# Antibody replacements against a cation transport ATPase

The target was a cation transport ATPase from Alcanivoracaceae, possibly a single domain of it.

Target sequence: MEKITVKALKKRHAEHILLRSVTLSVCTVQVQLEGTLYWVVDEQGRVMRFNGPEHANNQLAFLPTDSASLVHQSAHAEMVGQPDGEVAPLDVPYNWRTNS

Starting antibody Fv, numbered sequentially along each chain: VH: QVQLVQSGAEVKKPGASVKVSCKAFGYTFTDYLIHWVRQAPGQGLEWVGWIGPKSGKTNYAQKFQGRVTMTRDTSISTAYMELSRLRSDDTAVYYCARDSGRGPILDIWGQGTMVTVSS VL: DIQMTQSPSSVSASVGDRVTIACRASESISSYLNWYQQRPGKAPQLLIYAASYLQSGVPSRFSGSGSGTDFTLTINSLQPEDFATYYCQQFGSKPYTFGGGTKLEIK

Modelled complex:
Amino acid sequence: MEKITVKALKKRHAEHILLRSVTLSVCTVQVQLEGTLYWVVDEQGRVMRFNGPEHANNQLAFLPTDSASLVHQSAHAEMVGQPDGEVAPLDVPYNWRTNS
Amino acid sequence: QVQLVQSGAEVKKPGASVKVSCKAFGYTFTDYLIHWVRQAPGQGLEWVGWIGPKSGKTNYAQKFQGRVTMTRDTSISTAYMELSRLRSDDTAVYYCARDSGRGPILDIWGQGTMVTVSS
Amino acid sequence: DIQMTQSPSSVSASVGDRVTIACRASESISSYLNWYQQRPGKAPQLLIYAASYLQSGVPSRFSGSGSGTDFTLTINSLQPEDFATYYCQQFGSKPYTFGGGTKLEIK
């Protein structure tokens, strides 16, 4: 499992940022760097938790990316025409904003 | 709708080069990496490398370093893979595939381009 | 490099059967494993990503499980269109390696 600290993300450029909505109030972040996906962690190596996608973007606004997406868990969306069986997370484009 | 369309089959002699194209339709080309994967006749799949269409950054499997060049033209949403100094064991179908943005989860594949290297 | 070992290399089964295909990594890849289906003469198609998530448009008779080093693809109630070759692929580290494939044949 690949991990990267916020400090180590300084001066990097991501190909993709994946914002994962874990609960209604918790968001975690993965970044694709040189084609590899990393969990964004604190200095103790714990996966960082943000108060939603906008909070994550604000905290990581120094990080440029080519693209970003938001992953929602909509496991209870069987009535909206998803295939039978386990429902895949929804993945929608996210407008990532940078300070510069 | 979302698809990758590759150039047609190629027949080459040993020592030559080949350039395969991969045109994207139905999505924003610059948002996703493009991987190249090959399959020799009757064999499994082998990762060749990727290109980031926005930046032009590339990453190649060590086996192909020095012989493969990946490029793109964003104005026509097309990625290219060029393999030089061809040998008979480069005979394979070459696929382009889109990275989903969640690591190399290849969610859309081109139809493949057969490259045959024979004297 | 992470070596991916698939078993069996081939399996014969009848329409309606349940089939399980195994994939083993030479070191832990957490859940960073995909399954692809390749019908004869066609490009591979993504079936399962990240060990257990079903790709959009894939029938629910396909399921994946496992983590660490041992993974399985299960196909319930085989259909005629399921006779194909199945590949696992790890994305835990570069180079991204594929299993050798499992050919599913009609009995």

All structures were computer models, and the effects on binding were predicted from them rather than measured.

## Design 1

Heavy L33I + light K94R was predicted to bind more weakly than the starting antibody, which remained the reference. Heavy L33 had rested against target E15 and Q32, while light K94 hydrogen-bonded to the backbone of target E34. Both replacements preserved chemical class but altered shape. The variant could not be placed reliably, so its contacts were unknown.

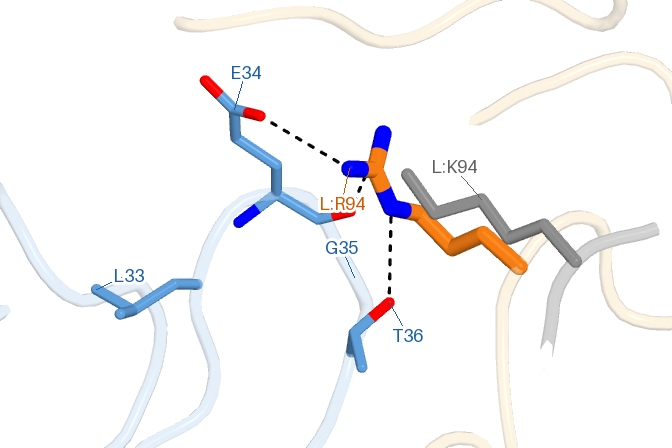
Light K94R near target E34 and G35, with the old side chain gray, the new one orange and target residues blue. These views use one predicted model apiece and draw its polar contacts as dashes; the text goes by what most predictions agree on, which may be fewer bonds.

## Design 2

Heavy K54M + light Y49A + light Y53F came out behind in the prediction. Heavy K54 had lain against target D66, light Y53 against target P89, and light Y49 had grazed target A88 and P89. No dependable structure emerged, but losing a positive charge beside an aspartate, or aromatic cover over that loop, may have mattered.

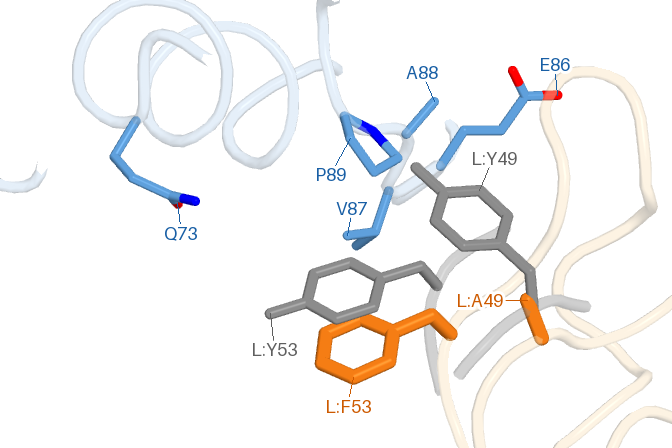
Light Y53F and Y49A beside target V87, A88 and P89.

## Design 3

Predicted binding was reduced by heavy K57N + heavy G103Q. Neutral asparagine could not keep the lysine's salt bridges to target E15 and E34. The glycine had sat close to target Q32, G35 and L37, where glutamine may have lacked room, although its placement was uncertain.

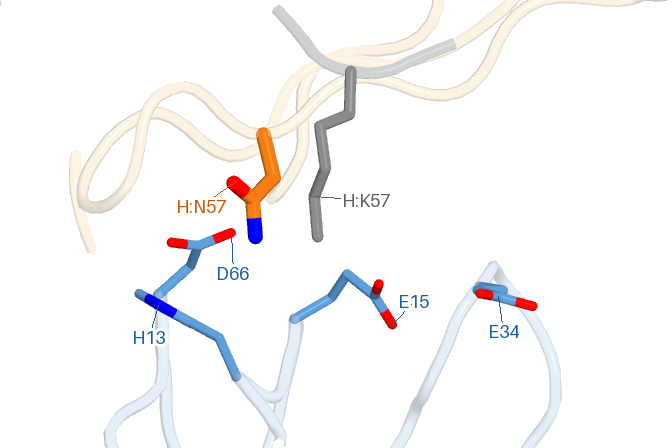
Heavy K57N with target H13, E15, E34 and D66.

## Design 4

Heavy D99R + light Y49I + light K94H gave a predicted loss. Heavy D99 and light K94 had hydrogen-bonded to target Q32 and E34, respectively, while light Y49 made only marginal contact. Exchanging a short acid for a long base was a plausible cause, but the model was too uncertain to confirm it.

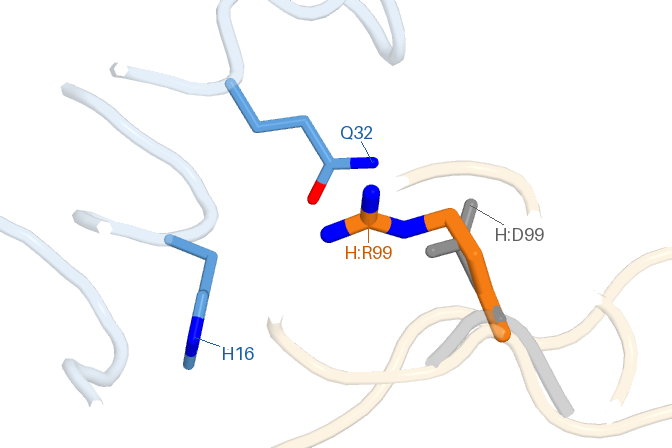
Heavy D99R, overlaid on the reference pose, near target H16 and Q32.

## Design 5

Heavy D31S + light G92K was predicted to bind more tightly and became the reference. Serine kept the backbone hydrogen bond to target S67 but lost the aspartate's packing there, and heavy L33 no longer packed against target Q32. Light K92 only brushed target E2 and T36. These contacts did not explain the gain; a more positive antibody may have suited this acid-rich surface.

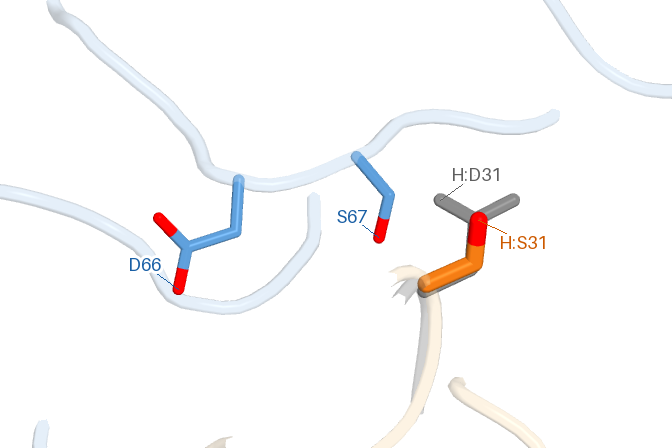
Heavy D31S beside target D66 and S67.

## Design 6

Heavy R102V + heavy G103T was expected to hurt binding severely. The arginine, in CDR-H3, had leaned on target L18 and formed a salt bridge with target D91, while the glycine skimmed target Q32 and L37. Two adjacent β-branched residues may have restricted the loop, though no trustworthy arrangement was obtained.

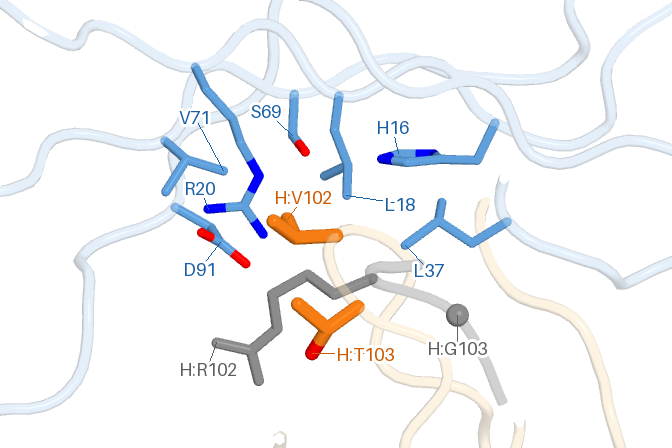
Heavy R102V and G103T, overlaid on the reference pose, near target L18, L37 and D91.

## Design 7

Heavy R102V + light K94R fell far behind in the prediction. The salt bridge to target D91 was again forfeited, and the lysine bonded to target E34 was altered. The new contacts were unresolved. Two large losses sharing R102V cast suspicion on valine, although neither isolated it.

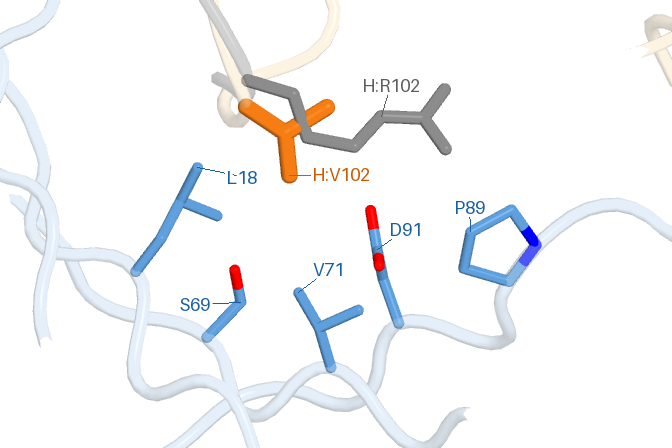
Heavy R102V, overlaid on the reference pose, near target L18, V71 and D91.

## Design 8

Heavy P53I alone produced a large predicted gain and was carried into the reference. Proline had made no consistent contact, and isoleucine merely grazed target D66, but the antibody shifted on the target. Heavy K54 and S55 gained backbone hydrogen bonds to target D66, and heavy L33 now packed against it. In exchange, heavy K54 lost its packing there, heavy W50 its packing against target E34, and heavy K57 its salt bridge to target E15.

Proline constrains the backbone, so its removal probably let CDR-H2 settle around the aspartate.

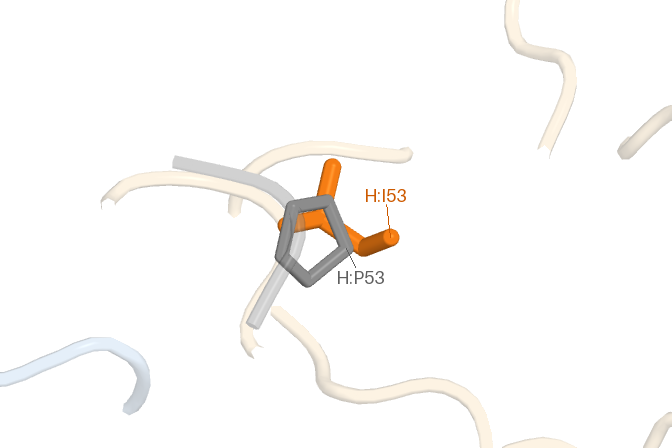
Heavy P53I, with the previous antibody overlaid on the new pose.

## Design 9

With heavy Y32I + heavy S55K, predicted binding was sharply reduced. The serine had held target D66 through both backbone and side-chain hydrogen bonds, whereas the tyrosine only brushed target D66 and P93. The variant's position was unclear, but lysine, despite its complementary charge, probably could not mimic the short hydroxyl side chain.

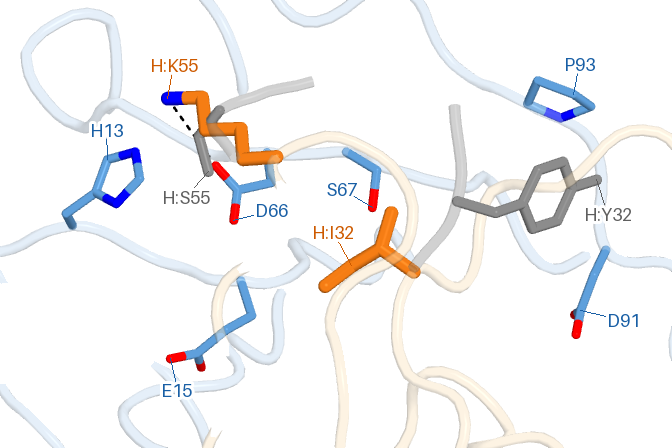
Heavy S55K and Y32I near target E15, D66 and P93.

## Design 10

Heavy L33T was predicted to bind much more weakly. Leucine had packed against target E15 and D66. Although no reliable complex resulted, this single replacement tied the loss to one position. Threonine, shorter and more polar, presumably filled that space poorly.

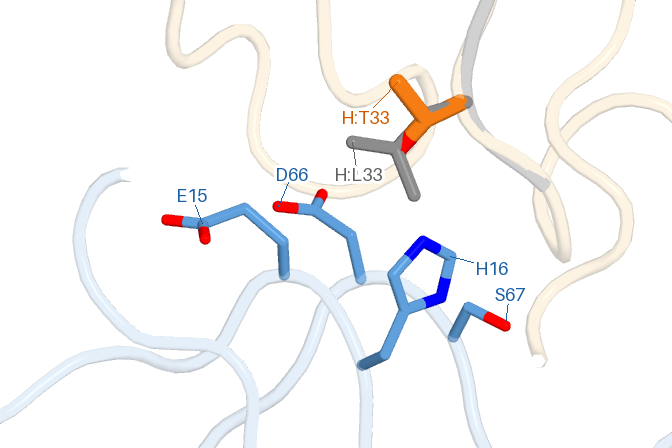
Heavy L33T, overlaid on the reference pose, near target E15, H16 and D66.

## Design 11

Heavy L33Q + heavy I53L + light K92G brought a large predicted loss. Heavy I53 had lightly touched target D66, as light K92 had target G35 and T36. Putting polar glutamine at the leucine's packing site may have been costly, but with three replacements and no clear structure, the cause remained open.

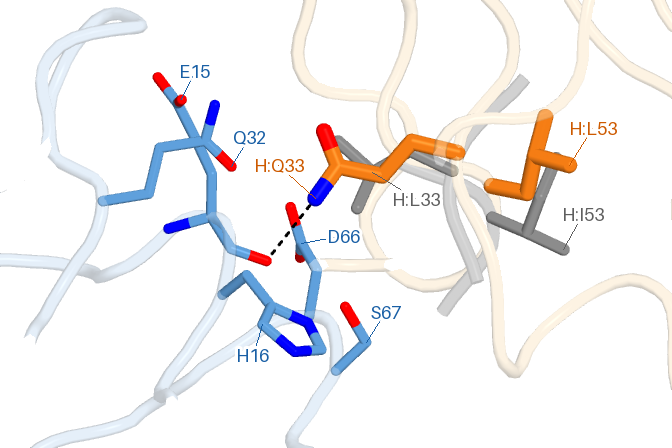
Heavy L33Q and I53L near target E15, H16 and D66.

## Design 12

The prediction put heavy G52R + light Y96L far behind the reference. The glycine had lain beside target D66, possibly leaving no room for arginine. The tyrosine had covered target G35 and hydrogen-bonded to its backbone, a bond leucine's side chain could not make. Neither new residue could be located with confidence.

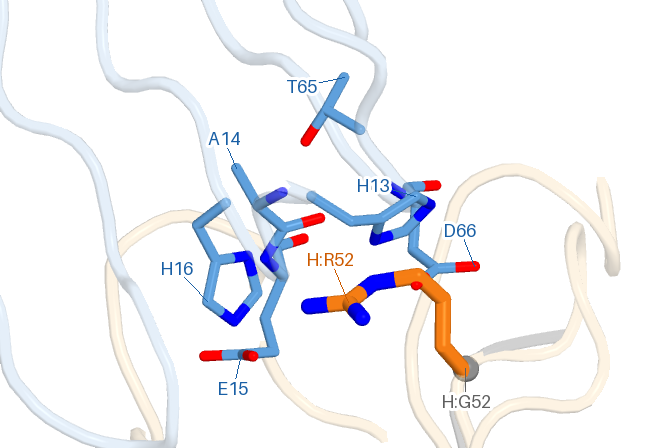
Heavy G52R, overlaid on the reference pose, near target E15, T65 and D66.

## Design 13

Heavy L33Y + light Y96I was expected to weaken binding greatly. Tyrosine may have been too bulky for the leucine's place against target E15 and D66, while isoleucine lacked the hydroxyl that had reached target G35. The modelled complex was too doubtful to distinguish these explanations.

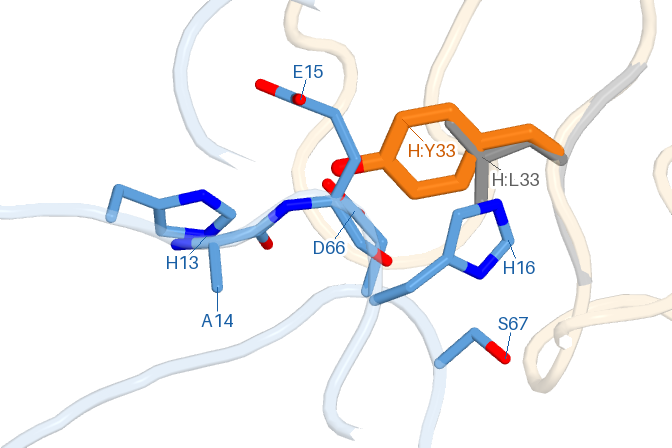
Heavy L33Y, overlaid on the reference pose, near target E15, H16 and D66.

## Design 14

Predicted binding dropped steeply with heavy S31D + heavy L33A. Aspartate restored a negative charge near target D66, and alanine removed most of the side chain that had met target E15 and D66. Repulsion and a cavity were both plausible, though the binding geometry remained unsettled.

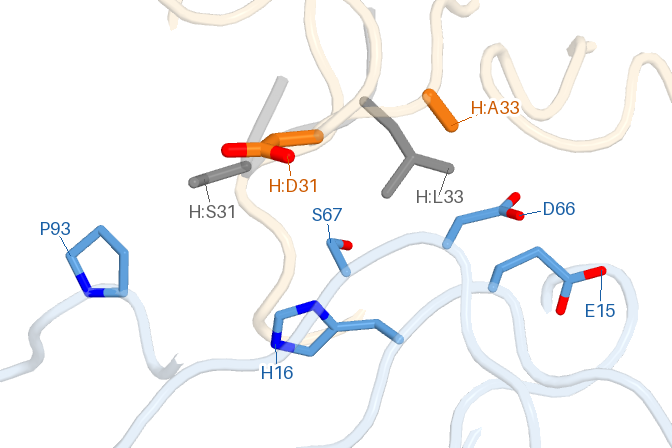
Heavy L33A and S31D near target E15, D66 and S67.

## Design 15

Heavy R102L + light S52L + light S93T came out ahead in the prediction and became the reference. By this stage heavy R102 had been packing against target D91 without a salt bridge; leucine kept that contact and added target V71. Light T93 turned a glancing contact with target T36 into a hydrogen bond, and light L52 just reached target E86. Elsewhere, heavy L33 gained packing against target H16, and light Y96 a hydrogen bond to target Q32.

Leucine may have reached a nonpolar surface that the shorter valine could not, but no replacement could be credited separately.

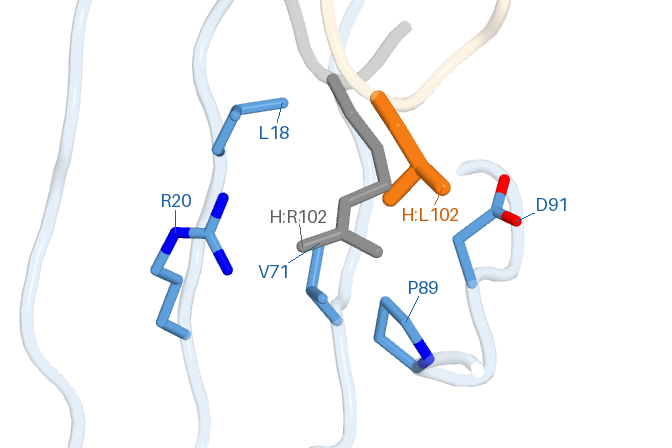
Heavy R102L near target L18, V71 and D91.

## Design 16

Heavy S31Y + heavy L102F + light Y49S reduced predicted binding and was not retained. Heavy Y31 kept the backbone bond to target S67 and added packing against target P93, while heavy F102 preserved the contacts with target V71 and D91. However, light S49 no longer reached target A88 and P89, and heavy K54 lost its backbone bond to target D66. Those losses may have outweighed the added aromatic contact.

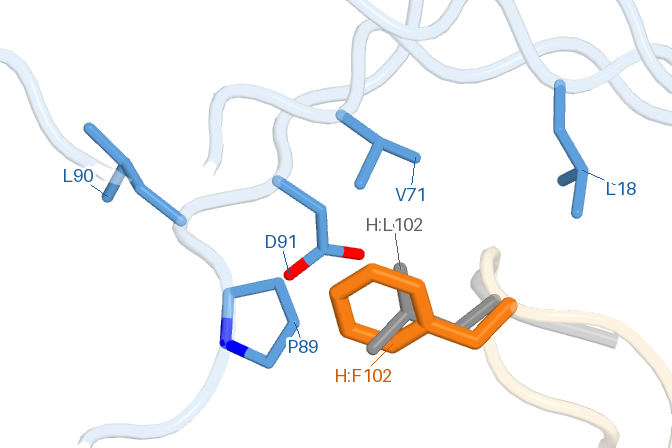
Heavy L102F near target L18, V71 and D91.

## What the predictions favored

Design 15 was the best overall and was predicted to bind far more tightly than the start. It carried heavy D31S + P53I + R102L and light S52L + G92K + S93T.

Final sequences: VH: QVQLVQSGAEVKKPGASVKVSCKAFGYTFTSYLIHWVRQAPGQGLEWVGWIGIKSGKTNYAQKFQGRVTMTRDTSISTAYMELSRLRSDDTAVYYCARDSGLGPILDIWGQGTMVTVSS VL: DIQMTQSPSSVSASVGDRVTIACRASESISSYLNWYQQRPGKAPQLLIYAALYLQSGVPSRFSGSGSGTDFTLTINSLQPEDFATYYCQQFKTKPYTFGGGTKLEIK

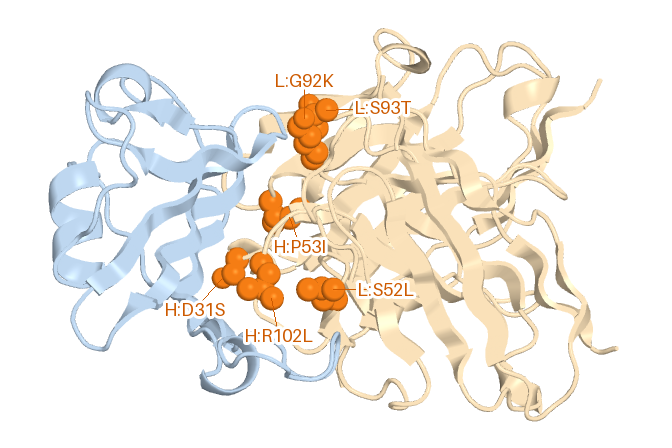
The final complex, with the target pale blue, the antibody pale orange and side chains differing from the start as orange spheres.

The predictions favored a close fit around target D66: isoleucine rather than proline at heavy 53, backbone hydrogen bonds from heavy 54 and 55, and a small hydroxyl side chain at heavy 55. Leucine was preferred at heavy 33, against target E15, H16 and D66; every design that replaced it fell behind. The best design also had serine at heavy 31, aspartate at heavy 99 bonded to target H16, and a medium-sized nonpolar residue at heavy 102 against target V71.

On the light chain, the favored contacts were hydrogen bonds from Y32, T93 and Y96 to target Q30, Q32, G35 and T36, a salt bridge from light K94 to target E34, and the ring of light Y53 over target V87 to P89.

The predictions argued most directly against threonine at heavy 33 and proline at heavy 53. Less certainly, because the replacements came in combinations, they disfavored valine at heavy 102, larger residues at heavy G52, S55 and G103, and removal of light Y49, K94 or Y96.